Side-chain requirements for a minibinder against a Bacillales PilZ domain

The site on this PilZ domain-containing protein from Bacillales poses a mixed chemical problem. Its strands expose nonpolar side chains alongside polar amides, with positively charged arginines nearby. A binder must cover the nonpolar surface while replacing the hydrogen bonds that any buried polar group would otherwise make with water. All structures and outcomes described here are model predictions, untested by experiment.

Target sequence: MAMNSNDASRNHIRLRFTEGVKAELRLISKDGQLLTPSTTTVLLLNLSQNGLCFLSGLQLPIQSNYLVEFRMTISNVQIMIRGRIVWNLKQDNQFAHGVLFECSNTLRSLIIGVMNQEILESQPQQKKIHYLYSRLLNTKRLYYSS

Starting binder, a helical protein of 68 residues: SRREFLRRLREALDQLPPSMSDAERAARLRAVVPGSPNPDLKGRLETALDNGDVDIAIDIADFYLDQN

In silico complex, binder last:
């Protein structure tokens, strides 16, 4: 395949969370059964349509025997998504993990929309355009200040 | 030095244009790996590259640079 100026994989942005975003993590078997009795809070460091990176005090192995599931709220939208850990790295007294999502195209589109919304919230001039876009998509946002 | 390695790693990542093949991207990134002052990072990068997972290797490197 000849490389175009806009390769689809290279058009994807990665949203970085400077202070991190808390997410609830749980382990799910490949057939969908919950493997842990409760969730564990982890810190998300970045997000793209294809995956995320998180910090945890627990080192989760790179393997295909189970999925990790995250519940997080970004730009006042709750997202629940599953993926596989594809790398980890020791970071001081914690472990960073890279996750590749296993999700429908519908959920990928939602993630793209939420990422664009979060980017616009960090750029005041873009906030007005984002508000109109959110209204047209019938999305209620709670991030508007007092 | 650690600072010199970070500079070389950033430089290598910046020189991976969209038109470059995965094999060439892997080769350029692999050239920087021996200079890593962090054995865990070195091992993860080598494993990803040895598995042919160049995008994973780039993700690891980019994360490391972001965190310094």
């Amino acid at each position: 395949m000849a490389m175009n100026s806009n390769d689809a994989s290279r058009n994807h942005i990665r949203l970085r969370f400077t202070e991190g975003v808390k997410a609830e993590l749980r382990l799910i078997s490949k057939d969908g059964q919950l493997l842990t009795p409760s969730t564990t809070t982890v810190l998300l460091l970045n997000l793209s349509q294809n995956g995320l990176c998180f910090l945890s005090g627990l080192q989760l192995p790179i393997q295909s025997n189970y999925l990790v599931e995250f519940r997080m709220t970004i730009s006042n939208v709750q997202i629940m998504i599953r993926g596989r850990i594809v790398w980890n790295l020791k970071q001081d007294n914690q472990f960073a993990h890279g996750v590749l999502f296993e999700c429908s195209n519908t959920l990928r589109s939602l993630i793209i929309g939420v990422m664009n919304q979060e980017i616009l919230e960090s750029q005041p001039q873009q906030k007005k355009i984002h508000y109109l876009y959110s209204r047209l998509l019938n999305t209620k946002r709670l991030y508007y200040s007092s | 030095s650690r600072r010199e390695f970070l500079r070389r790693l950033r430089e290598a990542l910046d020189q991976l244009p969209p038109s470059m093949s995965d094999a060439e991207r892997a080769a350029r990134l692999r050239a920087v790996v021996p200079g890593s002052p962090n054995p865990d990072l070195k091992g993860r990068l080598e494993t990803a590259l040895d598995n042919g997972d160049v995008d994973i290797a780039i993700d690891i490197a980019d994360f490391y640079l972001d965190q310094n």

Every mutation is in the binder. Each design is built on and compared with the baseline, the best design up to that point.

(1) With asparagine in place of Leu41, in helix 3, the design scores far below the baseline in silico. Leucine rests against target Leu89, whereas the variant has no reliable placement on the target. A polar amide is probably a poor partner for that hydrocarbon side chain.

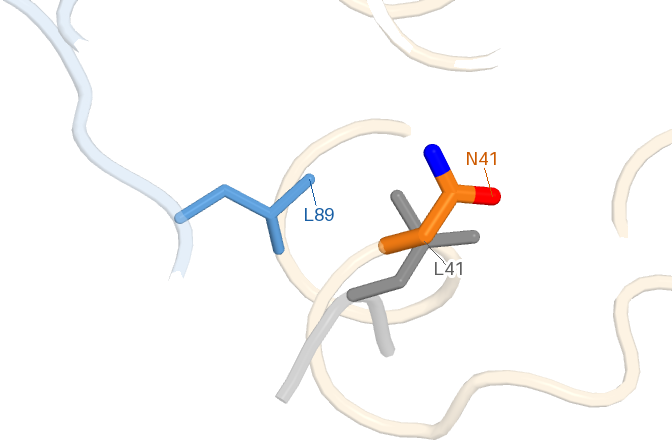
Asparagine in place of Leu41 near target Leu89, with the old side chain gray, the new one orange and target residues blue. Only one of the repeated predictions is pictured each time, with dashes for its possible hydrogen bonds; the discussion ignores those that don't recur across predictions.

(2) Alanine replaces Leu41 and glutamate replaces Asp66, in helix 4. Predicted affinity decreases, and the binding mode becomes uncertain. Alanine may be too short to reach target Leu89, while glutamate keeps the charge but may misalign the salt bridge to target Arg16. Either could be responsible.

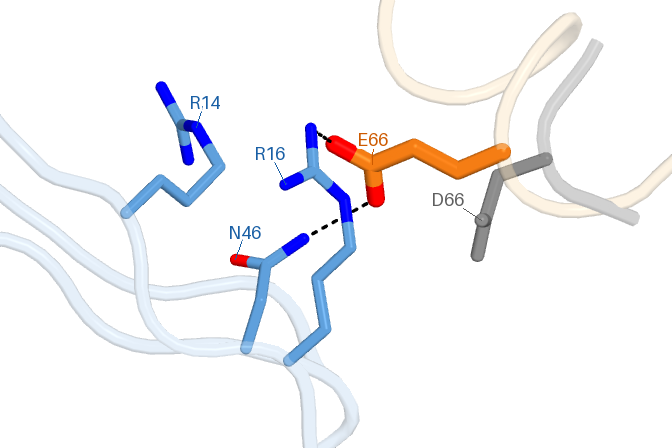
Glutamate in place of Asp66, with target Arg14, Arg16 and Asn46.

(3) Tyrosine in place of Arg25 (helix 2), together with isoleucine in place of Tyr64 (helix 4), makes the binder much less likely to bind, by the model. No dependable complex emerges. Arg25 has no consistent target partner and Tyr64 only grazes target Leu89, so the contacts do not explain the loss.

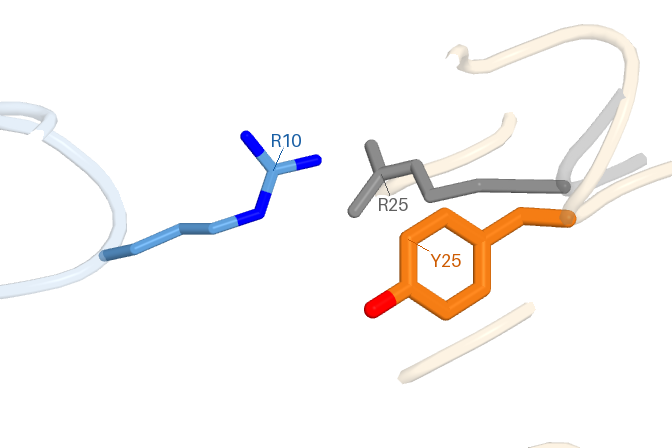
Tyrosine in place of Arg25, overlaid on the earlier design's pose, with target Arg10.

(4) Histidine in place of Phe63, in helix 4, greatly outperforms the baseline in silico. Phenylalanine lies against target Leu45, Cys53, Trp87, Leu89, Gln91 and Ala96. Histidine retains Trp87 and Ala96 and hydrogen-bonds to Gln91. As the binder shifts, its Asp59 gains packing and a hydrogen bond with target Trp87, and its Gln67 a hydrogen bond with target Gln91. A smaller, polar ring seems to suit this partly polar surface. This design becomes the baseline.

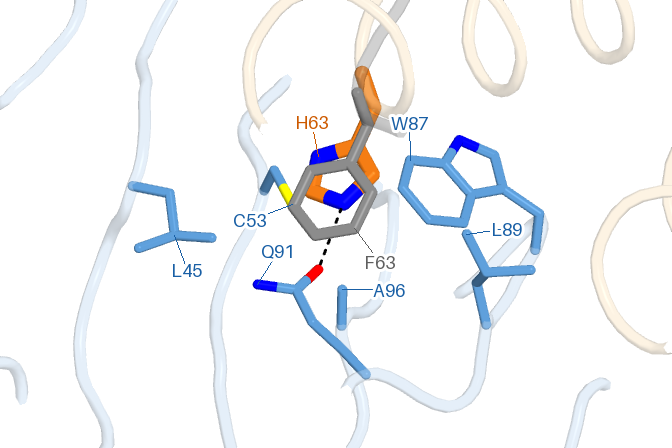
Histidine in place of Phe63, with target Leu45, Cys53, Trp87, Leu89, Gln91 and Ala96.

(5) Aspartate replaces the loop residue Pro18 and glutamate replaces Asp55, in helix 4, leaving predicted affinity about unchanged. The binder moves, and Asp18 brushes target Arg10 and Asn11, where proline has no lasting contact. Glu55 loses the salt bridge that aspartate makes to target Arg10. The effects may be small or may cancel; neither mutation is kept.

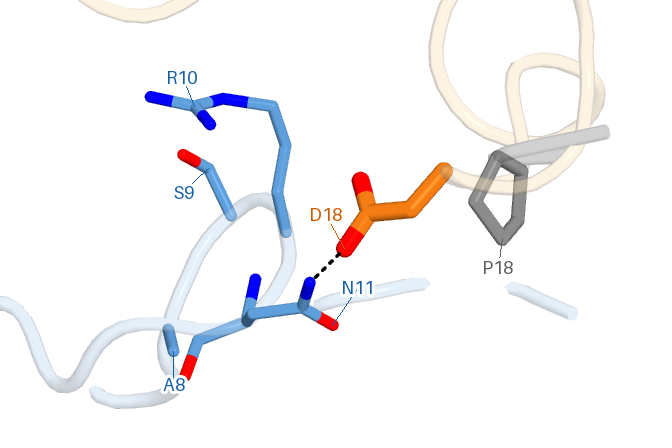
Aspartate in place of Pro18, with target Ala8, Ser9, Arg10 and Asn11.

(6) With tyrosine in place of Arg44 (helix 3) and phenylalanine in place of Ile56 (helix 4), predicted affinity decreases sharply. The model cannot settle on a complex. Arg44 hydrogen-bonds to the backbone and side chain of target Asn88, and Ile56 fits against target Val86 and Trp87. Tyrosine may break those bonds, or phenylalanine may crowd the strand.

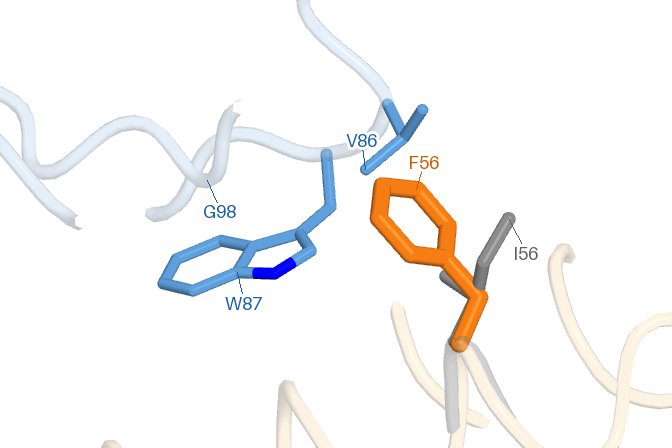
Phenylalanine in place of Ile56, overlaid on the earlier design's pose, with target Val86, Trp87 and Gly98.

(7) Phenylalanine again replaces Ile56, now with histidine in place of Gln67 near the end of helix 4. The design badly underperforms in silico and has no well-defined docking position. Its resemblance to design 6 casts suspicion on bulk beside target Val86 and Trp87, although disturbing Gln67's hydrogen bond to target Gln91 could also contribute.

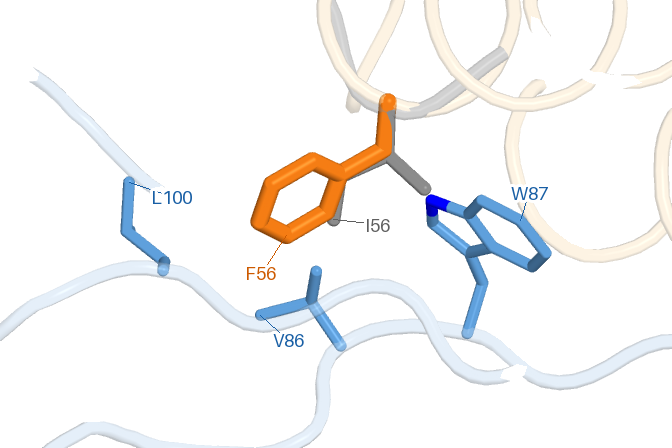
Phenylalanine in place of Ile56, overlaid on the earlier design's pose, with target Val86, Trp87 and Leu100.

(8) Glutamine in place of Arg25 and methionine in place of Asp66 give a design far less likely to bind, by the model. Its placement is unresolved. Removing Arg25 should relieve repulsion from target Arg10, which it touches in this baseline, but methionine cannot form Asp66's salt bridge to target Arg16. Losing the acid is the more plausible cause, though it is not isolated.

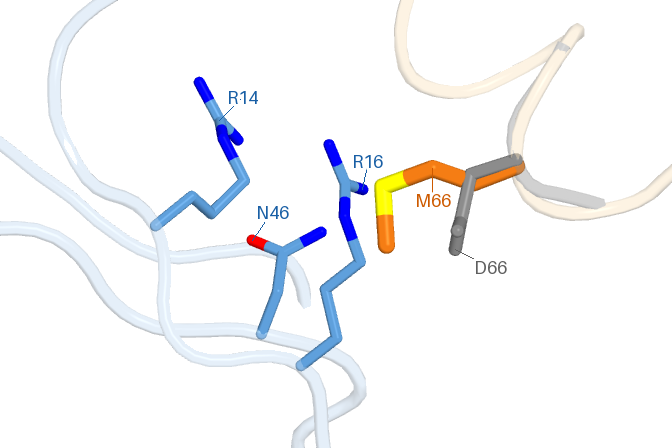
Methionine in place of Asp66, overlaid on the earlier design's pose, with target Arg14, Arg16 and Asn46.

(9) Tyrosine replaces Arg25 and lysine replaces Ile60, in helix 4. The pair scores far below the baseline in silico, without a credible bound arrangement. Ile60 lies against target Trp87, so lysine may bring a charge into nonpolar packing. The tyrosine near target Arg10 could share the blame.

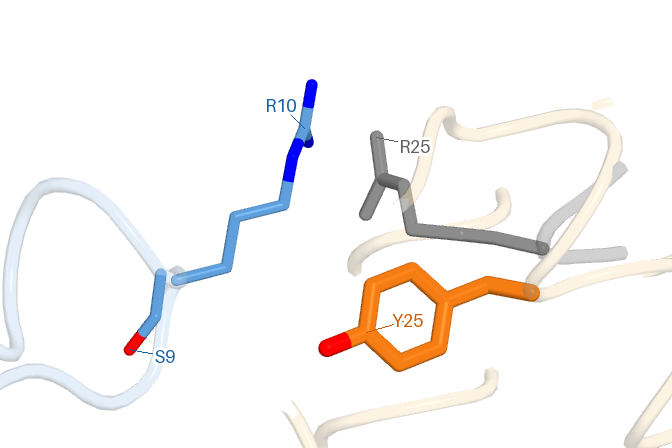
Tyrosine in place of Arg25, overlaid on the earlier design's pose, with target Ser9 and Arg10.

(10) Predicted affinity decreases steeply with alanine in place of Asp55. The salt bridge to target Arg10 disappears, and the binder shifts so that its Leu13 and Asp62 meet that arginine instead. Design 5 loses the same bridge at no net cost but retains an acid here and adds another, so local negative charge may matter more than this particular pairing.

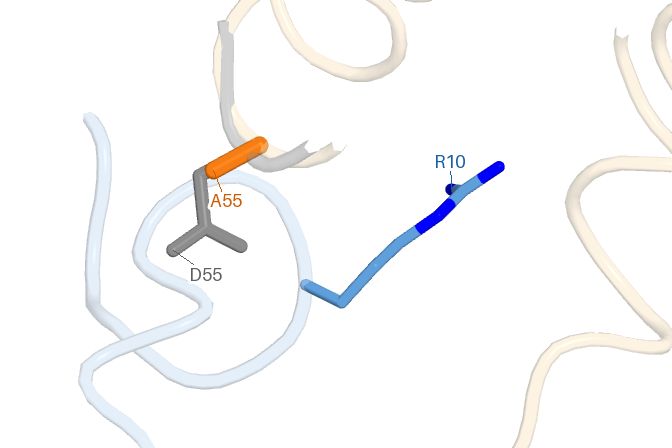
Alanine in place of Asp55, with target Arg10.

(11) Tyrosine in place of Pro18 strongly underperforms in silico. Proline makes no persistent target contact, yet the variant cannot be placed with confidence. The contacts offer no explanation; since aspartate is tolerated in design 5, the large ring may be the difficulty.

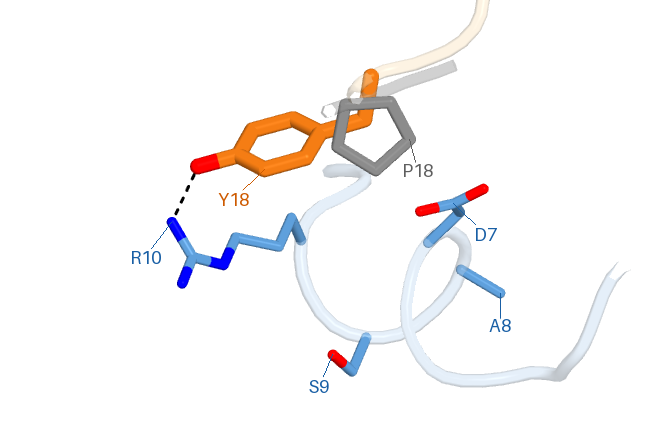
Tyrosine in place of Pro18, with target Asp7, Ala8, Ser9 and Arg10.

(12) With valine in place of Gln67, the design is about as likely to bind as the baseline, by the model. Nonpolar contact with target Gln91 replaces the hydrogen bond, which therefore appears dispensable. The baseline keeps glutamine.

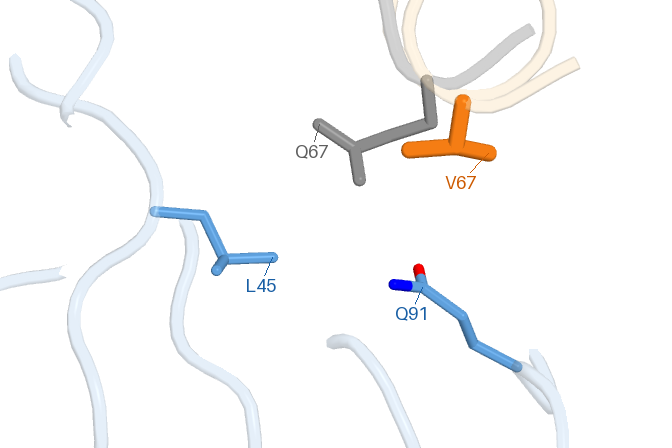
Valine in place of Gln67, with target Leu45 and Gln91.

(13) Alanine in place of His63 causes a large decrease in predicted affinity. The ring's packing against target Trp87 and Ala96 and its hydrogen bond to Gln91 are lost. The binder docks differently, with alanine only skimming target Arg14, Asn46 and Trp87. Histidine thus seems to anchor the interface, beyond simply being smaller than phenylalanine.

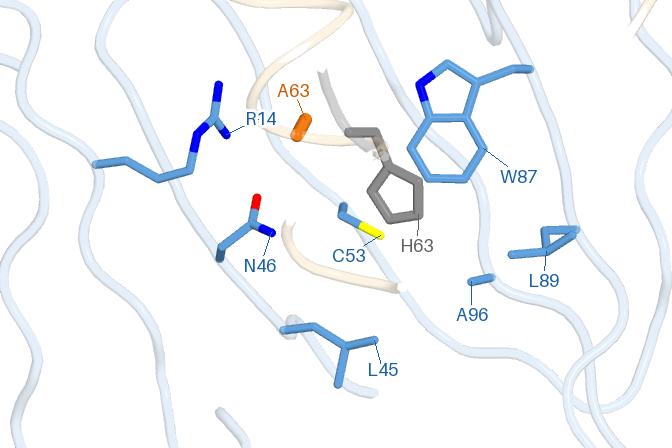
Alanine in place of His63, with target Arg14, Leu45, Asn46, Cys53, Trp87, Leu89 and Ala96.

(14) Methionine replaces Leu41 and asparagine replaces Gln67, and the design scores far below the baseline in silico. Both preserve their interactions, with target Leu89 and Gln91 respectively, but the binder moves. Its Asp40 loses a hydrogen bond to the target Lys90 backbone, while its Arg44 and Ile56 lose packing against target Asn88 and Trp87. Either substitution may preserve a local contact at the expense of the wider fit.

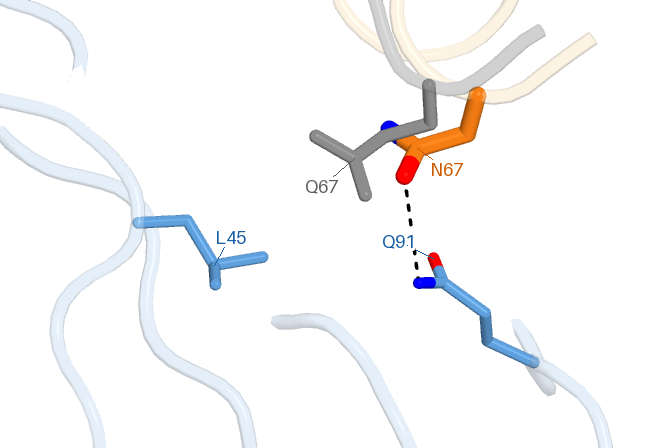
Asparagine in place of Gln67, with target Leu45 and Gln91.

(15) Methionine in place of Gln67 makes the binder less likely to bind, by the model. Like valine, it trades the hydrogen bond for packing against target Gln91. Here, however, the binder shifts and its Arg44 no longer packs against target Asn88, suggesting that the displacement is what costs.

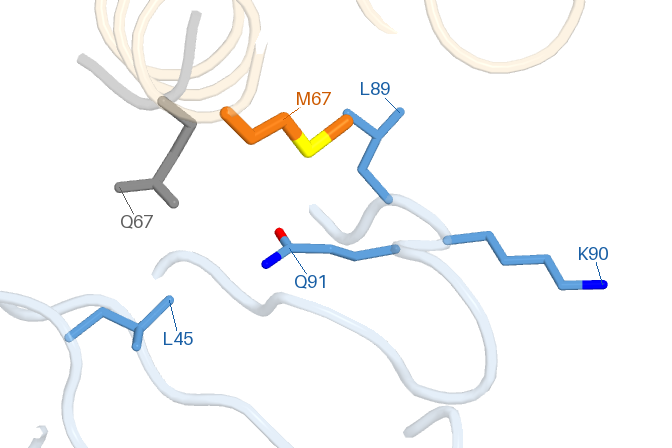
Methionine in place of Gln67, with target Leu45, Leu89, Lys90 and Gln91.

(16) With glutamate in place of Asp40 and lysine in place of Arg44, both in helix 3, predicted affinity increases. Glu40 preserves contact with target Leu89 and the hydrogen bond to the Lys90 backbone. Lys44 keeps the hydrogen bonds to target Asn88 but gives up arginine's packing against Asn88 and Leu89, and binder Leu41 leaves Leu89 as the pose adjusts. The altered side chains may meet the strand with better geometry, but the contacts do not account for the gain. Both mutations enter the baseline.

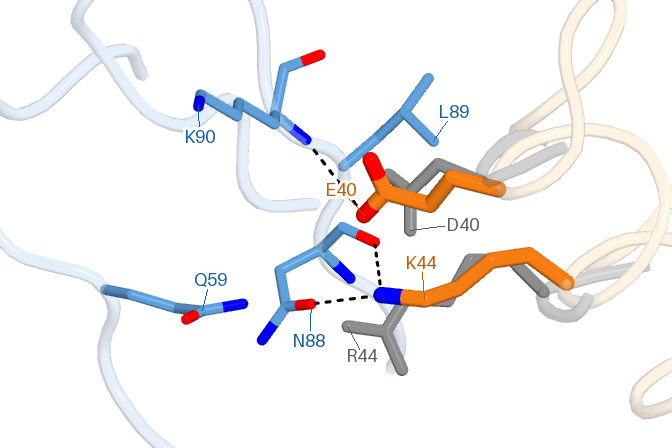
Lysine in place of Arg44 and glutamate in place of Asp40, with target Gln59, Asn88, Leu89 and Lys90.

(17) Tyrosine in place of Arg25, this time alone, underperforms in silico. It removes a positive charge near target Arg10, and the shifted binder gains a salt bridge from Asp55 to that residue, while tyrosine finds no regular partner. These apparently favorable changes leave the loss unexplained; Arg25 may support the binder's own structure.

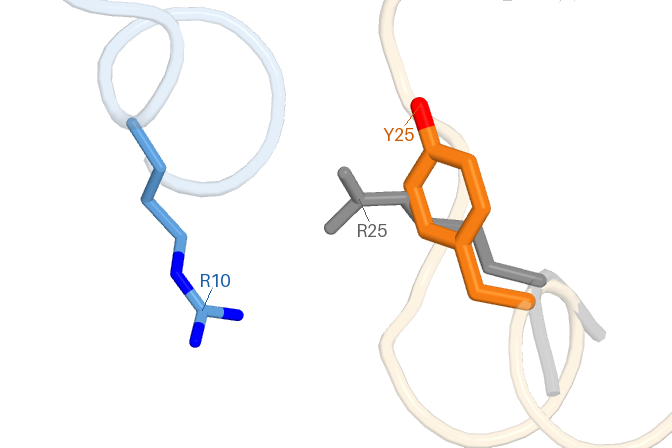
Tyrosine in place of Arg25, with target Arg10.

(18) Restoring phenylalanine in place of His63 scores far below the baseline in silico. The ring regains its broad contact, including target Leu45, Cys53 and Leu89, but cannot hydrogen-bond to Gln91. The binder shifts, losing the hydrogen bonds from Asp59 to target Trp87 and from Gln67 to target Gln91. This mirrors design 4 and suggests that the polar network outweighs wider nonpolar coverage.

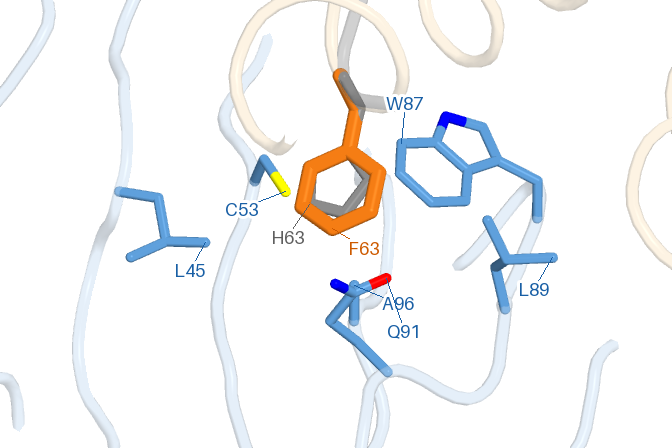
Phenylalanine in place of His63, with target Leu45, Cys53, Trp87, Leu89, Gln91 and Ala96.

(19) Glutamate replaces the loop residue Met20 and phenylalanine replaces Gln67, with predicted affinity holding roughly level. Position 20 bonds to target Arg10 through its own backbone, so that interaction survives. Phe67 exchanges the hydrogen bond for packing against target Leu45 alongside Gln91, and binder Lys44 gains packing against target Asn88. Neither mutation is adopted.

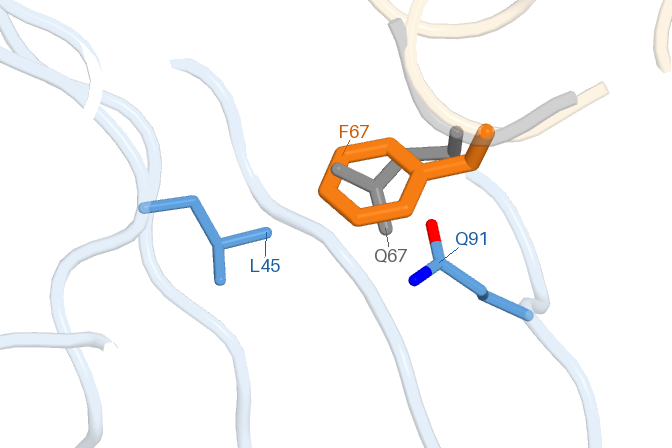
Phenylalanine in place of Gln67, with target Leu45 and Gln91.

The best design overall is design 16, carrying histidine in place of Phe63, glutamate in place of Asp40 and lysine in place of Arg44. It far outperforms the starting binder in silico, and its interface is modelled with confidence.

Final sequence: SRREFLRRLREALDQLPPSMSDAERAARLRAVVPGSPNPELKGKLETALDNGDVDIAIDIADHYLDQN

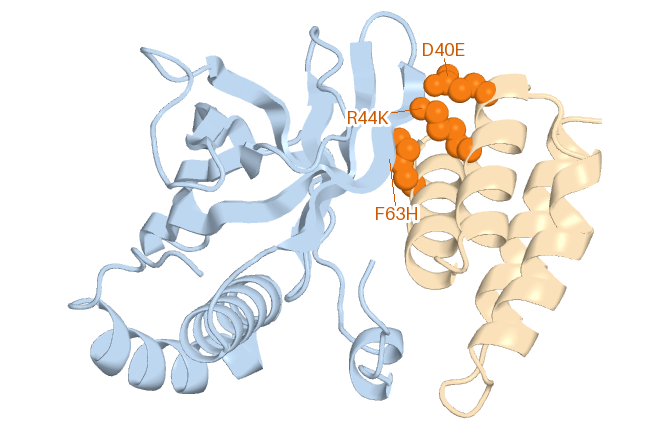
The final complex, with the target pale blue, the binder pale orange and side chains that differ from the start as orange spheres.

The predictions favor, most clearly, histidine at binder position 63, where a compact polar ring packs against target Trp87 and Ala96 and hydrogen-bonds to Gln91. Phenylalanine and alanine both fare much worse. Around target Val86 and Trp87, the favored design has branched nonpolar residues at 56 and 60 and a hydrogen-bonding aspartate at 59. Glutamate at 40 and lysine at 44, favored as a pair, engage the target strand from Asn88 to Lys90. Acids at 59, 62 and 66 complement target Arg14 and Arg16, while Asp22 and the loop backbone at 18 and 20 hold target Arg10. Position 67 is more permissive, accepting valine, though methionine lowers predicted affinity.

The predictions argue against asparagine at 41, tyrosine at 18 or 25, and alanine at 55. On weaker evidence from paired mutations, they also discourage an aromatic ring at 56, a positive charge at 60 and loss of the acid at 66.